# A nanobody against a plant B3 domain

The surface covered by this nanobody comprised a short helix, the loop running out of it, and neighbouring strands and loops. It belonged to a TF-B3 domain-containing protein from rosids. Nothing here was measured in an experiment: both structures and binding effects were computational predictions.

The target sequence: MVMAPIVSKRLGKTDIEKRMTLPSKSLKYFPPLSGDTHVVDFPVRDESGRVWKFRIYTRKTDKKYPKPVLTKGWREFVCSKQIGIDDRVKFYMEKEEAESVKYSVRVEKAVKIFGAVFGHEPIHC

The starting nanobody: QVQLQESGGGLVQAGGSLRLSCAASGNEELLYQLGWYRQAPGKEREFVAAISWPGVTNYADSVKGRFTISRDNAKNTVYLQMNSLKPEDTAVYYCASWWRDYWGQGTQVTVSS

A model of the two together, with the target as the first chain:
Amino acid sequence: MVMAPIVSKRLGKTDIEKRMTLPSKSLKYFPPLSGDTHVVDFPVRDESGRVWKFRIYTRKTDKKYPKPVLTKGWREFVCSKQIGIDDRVKFYMEKEEAESVKYSVRVEKAVKIFGAVFGHEPIHC
Amino acid sequence: QVQLQESGGGLVQAGGSLRLSCAASGNEELLYQLGWYRQAPGKEREFVAAISWPGVTNYADSVKGRFTISRDNAKNTVYLQMNSLKPEDTAVYYCASWWRDYWGQGTQVTVSS
Repeated sequence: MVMAPIVSKRLGKTDIEKRMTLPSKSLKYFPPLSGDTHVVDFPVRDESGRVWKFRIYTRKTDKKYPKPVLTKGWREFVCSKQIGIDDRVKFYMEKEEAESVKYSVRVEKAVKIFGAVFGHEPIHC
Repeated sequence: QVQLQESGGGLVQAGGSLRLSCAASGNEELLYQLGWYRQAPGKEREFVAAISWPGVTNYADSVKGRFTISRDNAKNTVYLQMNSLKPEDTAVYYCASWWRDYWGQGTQVTVSS
């Protein structure tokens, strides 16, 4: 059965051109951030089976709420999948054995009618 | 709006083992990631280990293979099993929420040679 995504986000201009903002609540599921550096790298498998390495980062100076972003690896992924504004990205987590977790990512292209977004399609590669 | 209470510290011989516990309560979002830090006299606080809600872990290189972090979500309790202890592990150990303003009072671990 398909599990619910741990992140499902409609991508905006900044997400495409710079770095993807993560919902802070998604930190529930991602690997914990390292101590004073506030970063973690983790592998993610796309639908074609390719493994990407993404970096989650949050600023040390954020005080009220963390503002996590995907940095390392993200732009390369966007370019490789030709992701555009209004496309949707979904991340999934699957806990296999007691000690291992697997992350996957899927991209859904925006389906537009008269310039308005009406849904998203999975990309087949 | 998180309360963290450490326990389980003490004096132990080098090569020995000790298990720390951290009882956590408060705002659910602040409990998603919990961890252990330590501070030896005259040194800066350093990261030891962290764990996310589903059990994904991260360890400092200095403790990998010797320490194991775990959690019981039903009890909101995090554990640090410390094996093969060395005198350089001597420190006050703090339980912490992933967001940095929430710390326990600390528990002393002293490893004698």

Residues were numbered sequentially along each chain, without an antibody numbering scheme. In each round, a script applied mutations to the best design so far, always on the nanobody.

## Round 1

We began with Q to D at position 33 in CDR1 and W to G at position 99 in CDR3. Q33 had hydrogen-bonded to the backbone of target L27 and L33, while W99 had rested on target Y65 and P66.

The pair was predicted to be strongly deleterious, and no reliable binding pose emerged. Aspartate could not donate glutamine's hydrogen bonds, a plausible cost, although the lost ring may also have mattered.

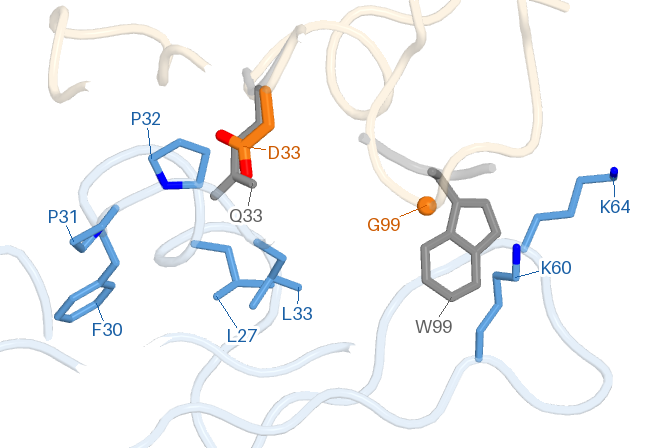
Q to D at position 33 and W to G at position 99 near target L27, L33 and K64, with old side chains gray, new ones orange and target residues blue. These views use one predicted model apiece and draw its polar contacts as dashes; the text counts only contacts that most of the models share.

## Round 2

Next came Y to S at position 32 in CDR1 and N to Y at position 58 in CDR2. Y32 had lain against K25 and K28 of the target helix, and N58 had hydrogen-bonded to target S34.

This was predicted to be highly deleterious, leaving the binder's placement uncertain. Serine may have covered too little of the helix, or tyrosine may have crowded the loop.

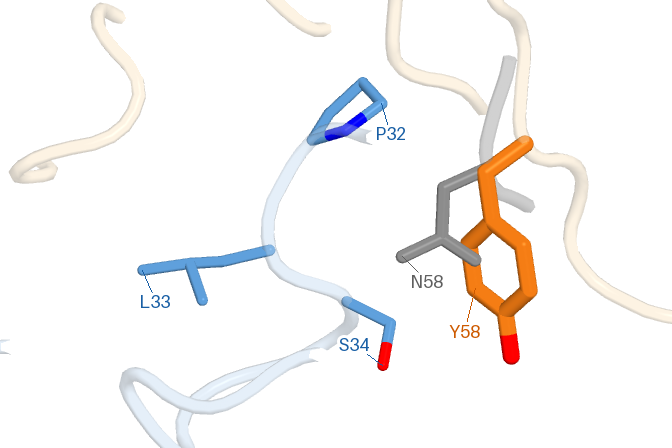
N to Y at position 58, with target P32, L33 and S34.

## Round 3

Q to W at position 33 was paired with N to Y at position 58. Both original amides had made hydrogen bonds, Q33 to the target backbone and N58 to target S34.

The predicted effect was strongly deleterious, with no dependable pose. Large rings probably suited these polar sites poorly, though neither was tested alone.

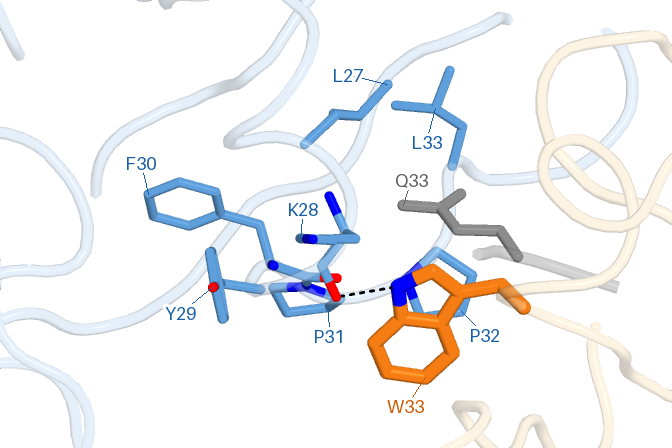
Q to W at position 33, beside target L27 through L33.

## Round 4

This round combined S to P at position 52 in CDR2 with R to N at position 100 in CDR3. S52 had grazed target K28, F30 and P32, while R100 had hydrogen-bonded to the backbone of target K60.

Together they were predicted to be severely deleterious, and the complex could not be modelled with confidence. Proline may have strained CDR2, and asparagine lacked arginine's reach.

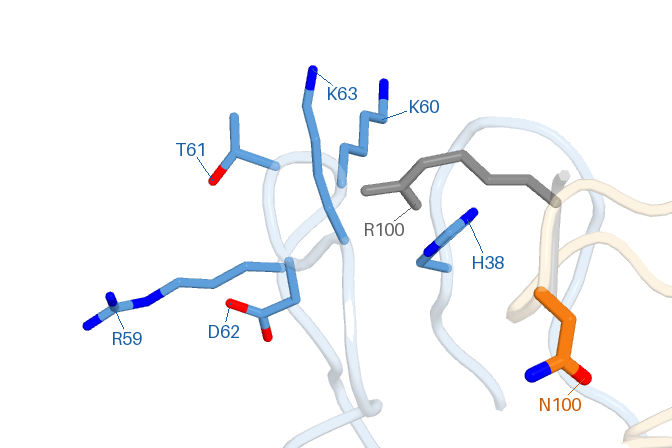
R to N at position 100, overlaid on the earlier pose near target H38 and K60.

## Round 5

Here the mutations were Y to L at position 32 and D to Y at position 101 in CDR3. Y32 had covered target K25 and K28, whereas D101 had no consistent partner.

The combination was predicted to be strongly deleterious. L32 retained only target K28, while Y101 reached target K63 and K64. The added contacts apparently could not offset reduced helix coverage or the loss of a negative charge near these lysines.

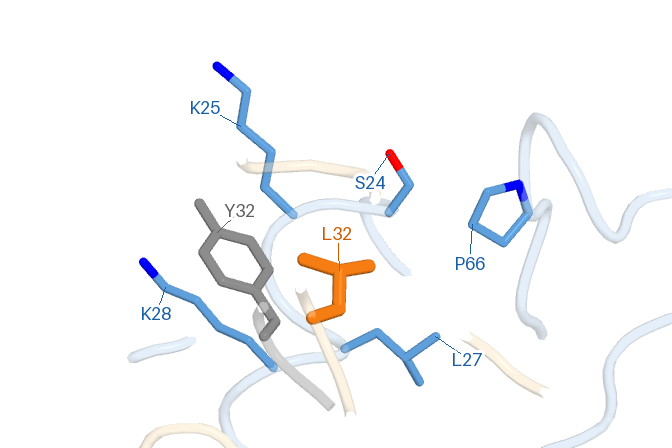
Y to L at position 32, with target K25 and K28.

## Round 6

CDR1 received E to A at position 28 and Y to N at position 32. E28 had only brushed target K28, while Y32 had leaned on that lysine and target K25.

These mutations were predicted to be very deleterious. No trustworthy pose resulted, and the missing tyrosine ring seemed the likelier cause, given how little E28 had touched.

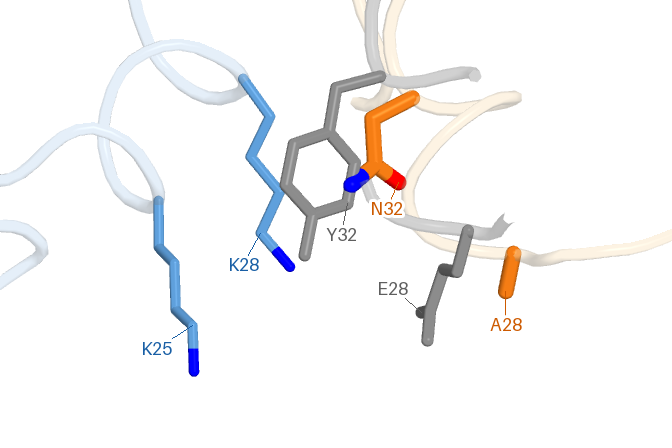
Y to N at position 32 and E to A at position 28, near target K25 and K28.

## Round 7

We then saw E to R at position 29 in CDR1 and A to G at position 50 in CDR2. E29 had hydrogen-bonded to target S24 and touched target K25; A50 had sat against target P32.

The change was predicted to be neutral, so the starting design stayed. R29 kept the hydrogen bond and reached target Y65, but brought positive charge close to target K25. G50 nearly lost target P32. Gains and losses may have cancelled.

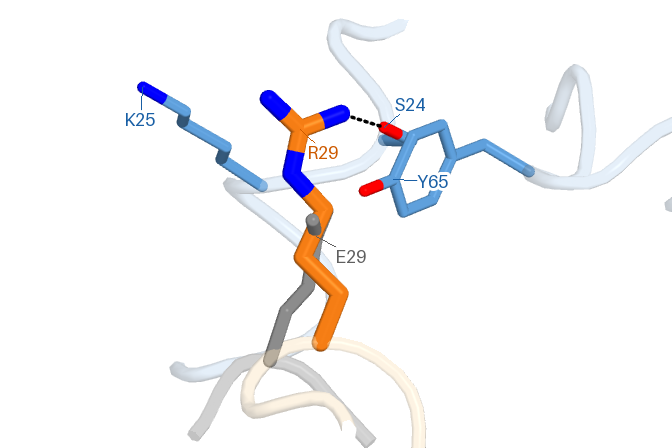
E to R at position 29, with target S24, K25 and Y65.

## Round 8

S to N at position 52 arrived with W to Y at position 99. The serine had made only glancing contacts, and the tryptophan had covered target Y65 and P66.

This pair was predicted to be beneficial, and both were carried forward. N52 hydrogen-bonded to the backbone of target Y29 and F30, while Y99 stayed against target Y65. The longer polar side chain may have helped, but its share could not be separated from the tyrosine's.

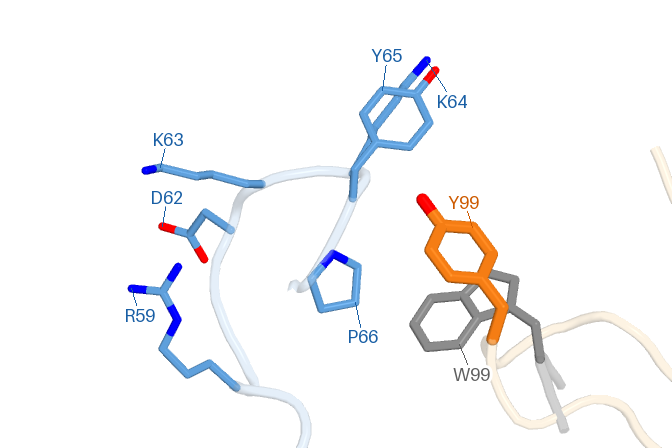
W to Y at position 99, near target K64, Y65 and P66.

## Round 9

The next mutations were E to P at position 29 and Y to F at position 99. In the best design so far, these residues had touched target K25 and Y65, respectively.

A strongly deleterious effect was predicted. P29 met target Y65, and F99 shifted to target T58 and P66. The contacts did not explain so large a loss; a constrained CDR1 or the missing hydroxyl might have contributed.

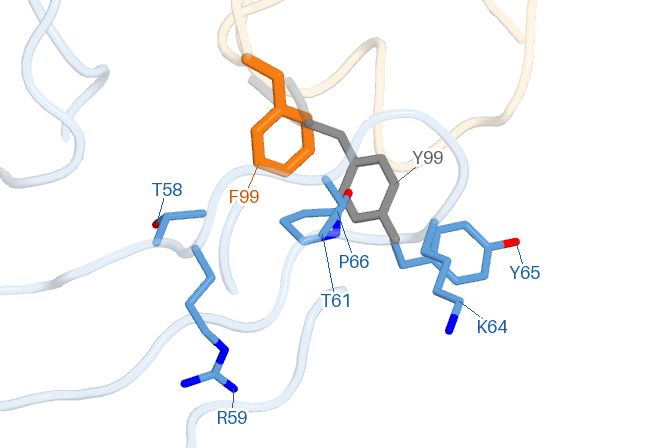
Y to F at position 99, with target T58, Y65 and P66.

## Round 10

I to Q at position 51 in CDR2 accompanied R to L at position 100. I51 had skimmed target P32, and R100 had by now settled against target H38.

The pair was predicted to be deleterious. Q51 remained marginal, and L100 found no lasting partner. Leucine may have suited this polar edge poorly, or glutamine may have disturbed the nanobody's own packing.

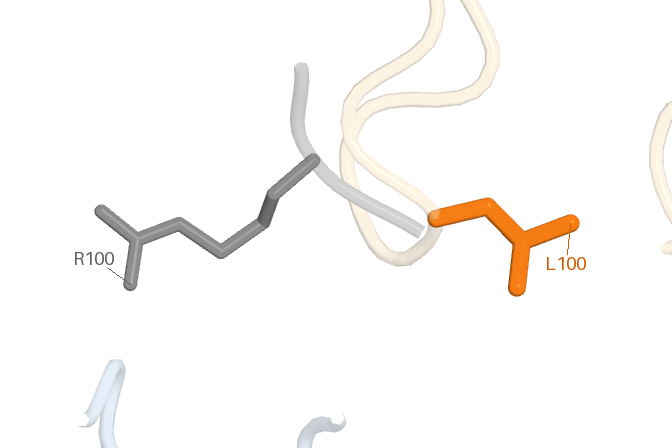
R to L at position 100, with the old binder overlaid on the new pose and no target residue near enough to draw.

## Round 11

This round introduced Y to H at position 32 and Y to R at position 99. The first tyrosine had contacted target K25 and K28, the second target Y65.

The result was predicted to be highly deleterious, with no convincing placement of the binder. Histidine offered the helix less surface, and arginine may have been repelled by nearby target lysines.

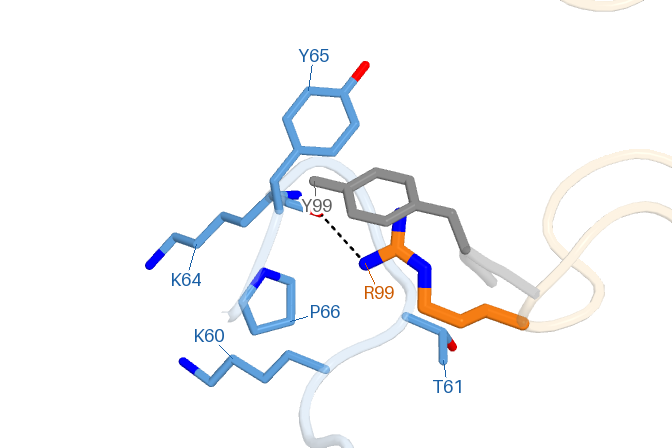
Y to R at position 99, near target K60, K64 and Y65.

## Round 12

Then came E to D at position 29 and P to A at position 54 in CDR2. E29 had touched target K25, and P54 had nestled against target Y29 and M93.

Predicted to be beneficial, both mutations entered the best design so far. A54 kept proline's neighbours and added a backbone-to-backbone hydrogen bond with target K28, plausibly through the amide hydrogen that proline lacked. D29 moved to target Y65 and P66, binder Y32 spread onto target S24 and L27, and binder N27 bonded to the backbone of target K64. Either mutation could have driven the gain.

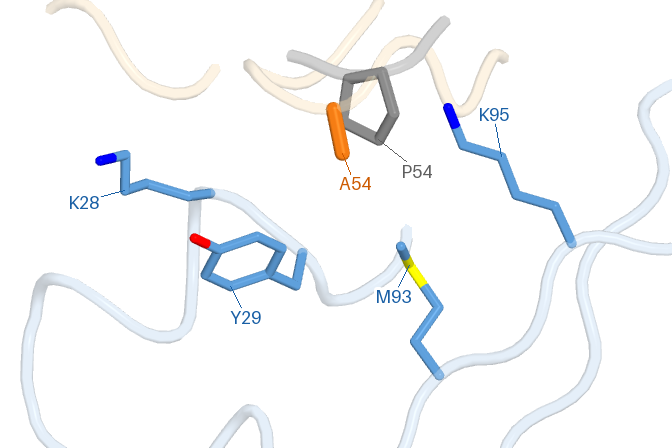
P to A at position 54, with target K28, Y29, M93 and K95.

## Round 13

Y to K at position 32 was combined with A to P at position 50. Y32 had spanned target S24, K25, L27 and K28, while A50 had met target P32.

They were predicted to be severely deleterious, and the pose became unreliable. Placing lysine among lysines probably introduced repulsion, and proline may have distorted the start of CDR2.

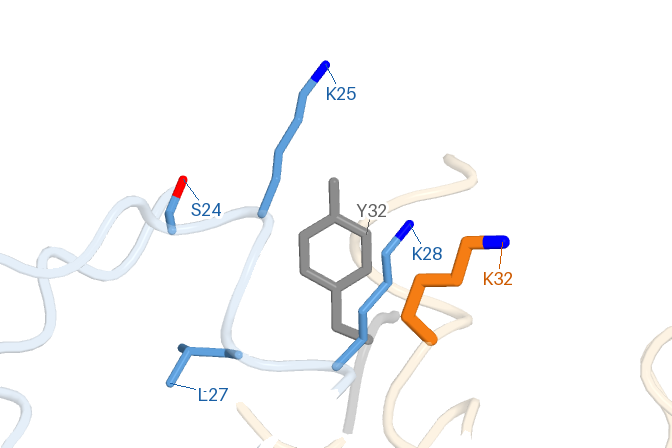
Y to K at position 32, beside target S24, K25, L27 and K28.

## Round 14

N to S at position 52 restored the original residue, alongside W to G at position 98 in CDR3. N52 had bonded to the backbone of target K28, Y29 and F30; W98 had pressed against target L27, T58 and P66.

The predicted effect was beneficial, and both were kept. S52 retained the bond to target K28, G98 scarcely reached target L33, and binder R100 traded a salt bridge with target D36 for a backbone bond to target T37. In this design, binder Y99 contacted the tryptophan's former partners, so removing bulk may have let CDR3 settle differently. Neither mutation was isolated.

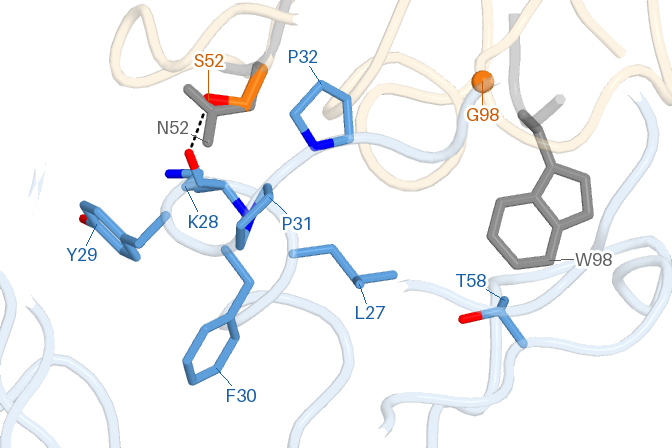
N to S at position 52 and W to G at position 98, with target L27, K28, F30 and T58.

## Round 15

CDR2 received A to G at position 50 and V to L at position 56. Both old residues had touched target P32, with V56 also meeting target P31 and V101.

This was predicted to be deleterious. G50 hardly reached target P32, and L56 left it, lying against target F30, P31 and V101. Uncovering that proline was a likely cost.

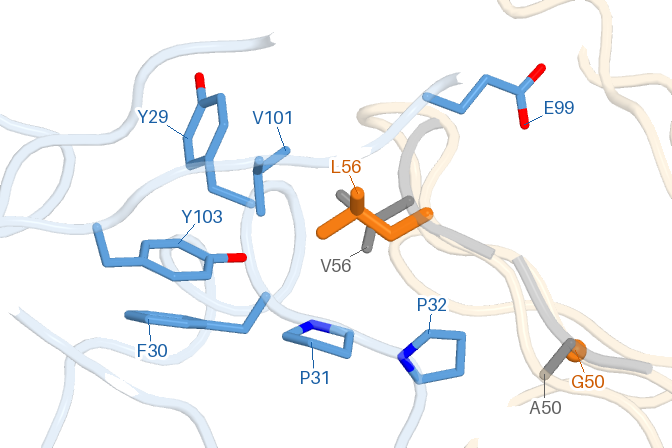
V to L at position 56 and A to G at position 50, near target P31, P32 and V101.

## Round 16

Next were D to H at position 29 and I to G at position 51. D29 had rested on target Y65, while I51 had only grazed target P32.

The pair was predicted to be neutral and was not retained. H29 kept target Y65 and hydrogen-bonded to target S24; G51 stayed peripheral. Neither original side chain appeared essential to the modelled interface.

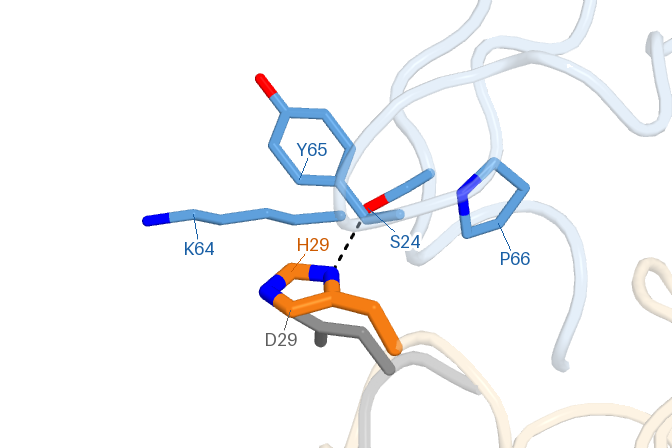
D to H at position 29, with target S24 and Y65.

## Round 17

D to E at position 29 came with Y to G at position 99. D29 had contacted target Y65, and Y99 had covered target L27, L33, T58 and P66.

The predicted outcome was neutral, leaving the best design so far unchanged. E29 added a hydrogen bond to target S24, while G99 gave up nearly all the ring's contacts. Perhaps the bond compensated, or the ring mattered less than its contacts suggested.

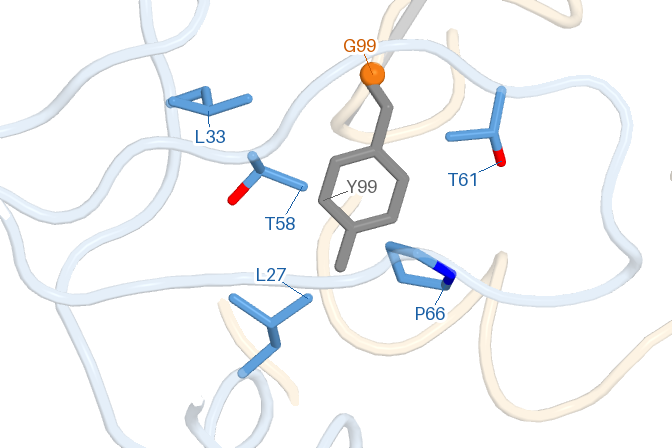
Y to G at position 99, near target L27, L33, T58 and P66.

## Round 18

CDR3 received Y to T at position 99 and R to P at position 100. Y99 had occupied that same largely nonpolar patch, and R100 had bonded to the backbone of target G35 and T37.

These mutations were predicted to be deleterious. T99 held on to target L33 and T58, but P100 made no hydrogen bonds to the target. Since glycine had been tolerated at position 99, suspicion fell more on the proline.

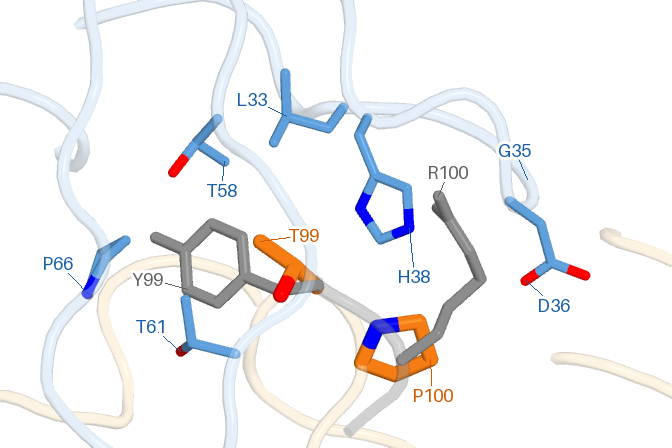
Y to T at position 99 and R to P at position 100, with target L33, G35, D36 and T58.

## Round 19

In CDR1, N to E at position 27 joined Y to D at position 32. N27 had bonded to the backbone of target K64, and Y32 had stretched along the target helix.

The combination was predicted to be deleterious. E27 lost regular contact, and D32 touched only target K28. Negative charge near lysines apparently could not replace the ring's coverage and the backbone bond.

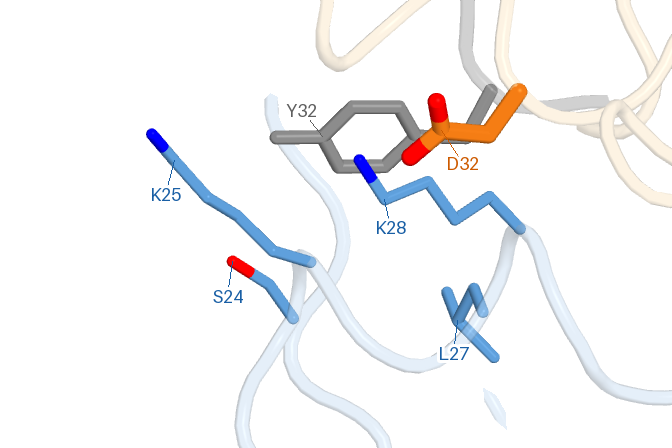
Y to D at position 32, beside target S24, K25, L27 and K28.

## What the predictions favored

The best design overall came from round 14: QVQLQESGGGLVQAGGSLRLSCAASGNEDLLYQLGWYRQAPGKEREFVAAISWAGVTNYADSVKGRFTISRDNAKNTVYLQMNSLKPEDTAVYYCASGYRDYWGQGTQVTVSS

It carried E to D at position 29, P to A at position 54, W to G at position 98 and W to Y at position 99. Together, these were predicted to be strongly beneficial relative to the start, and the interface was modelled with confidence.

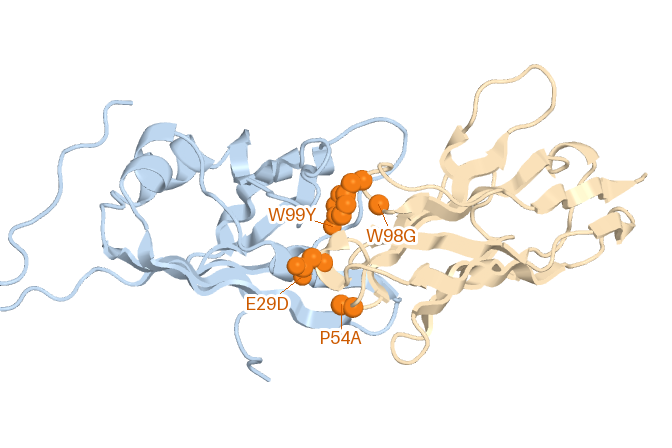
The final complex, with the target pale blue, the binder pale orange and side chains differing from the start as orange spheres.

The predictions favored a binder that covered the target helix and hydrogen-bonded to the exposed backbone around it. That meant tyrosine at position 32, where every tested replacement belonged to a deleterious pair, and hydrogen-bond donors at binder Q33, N58 and R100, probably also N27. Compact nonpolar side chains at binder positions 50 and 56 suited target P32, while alanine at position 54 fitted against target Y29 and M93 with its backbone free to bond.

In CDR3, the favored arrangement was glycine at position 98 beside tyrosine at 99, although that ring was dispensable in one pairing. Position 29 accepted varied polar side chains. With the caution that mutations always came in pairs, the predictions argued against bulky rings at positions 33 and 58, positive charge at 32 and 99, and new prolines in the binding loops.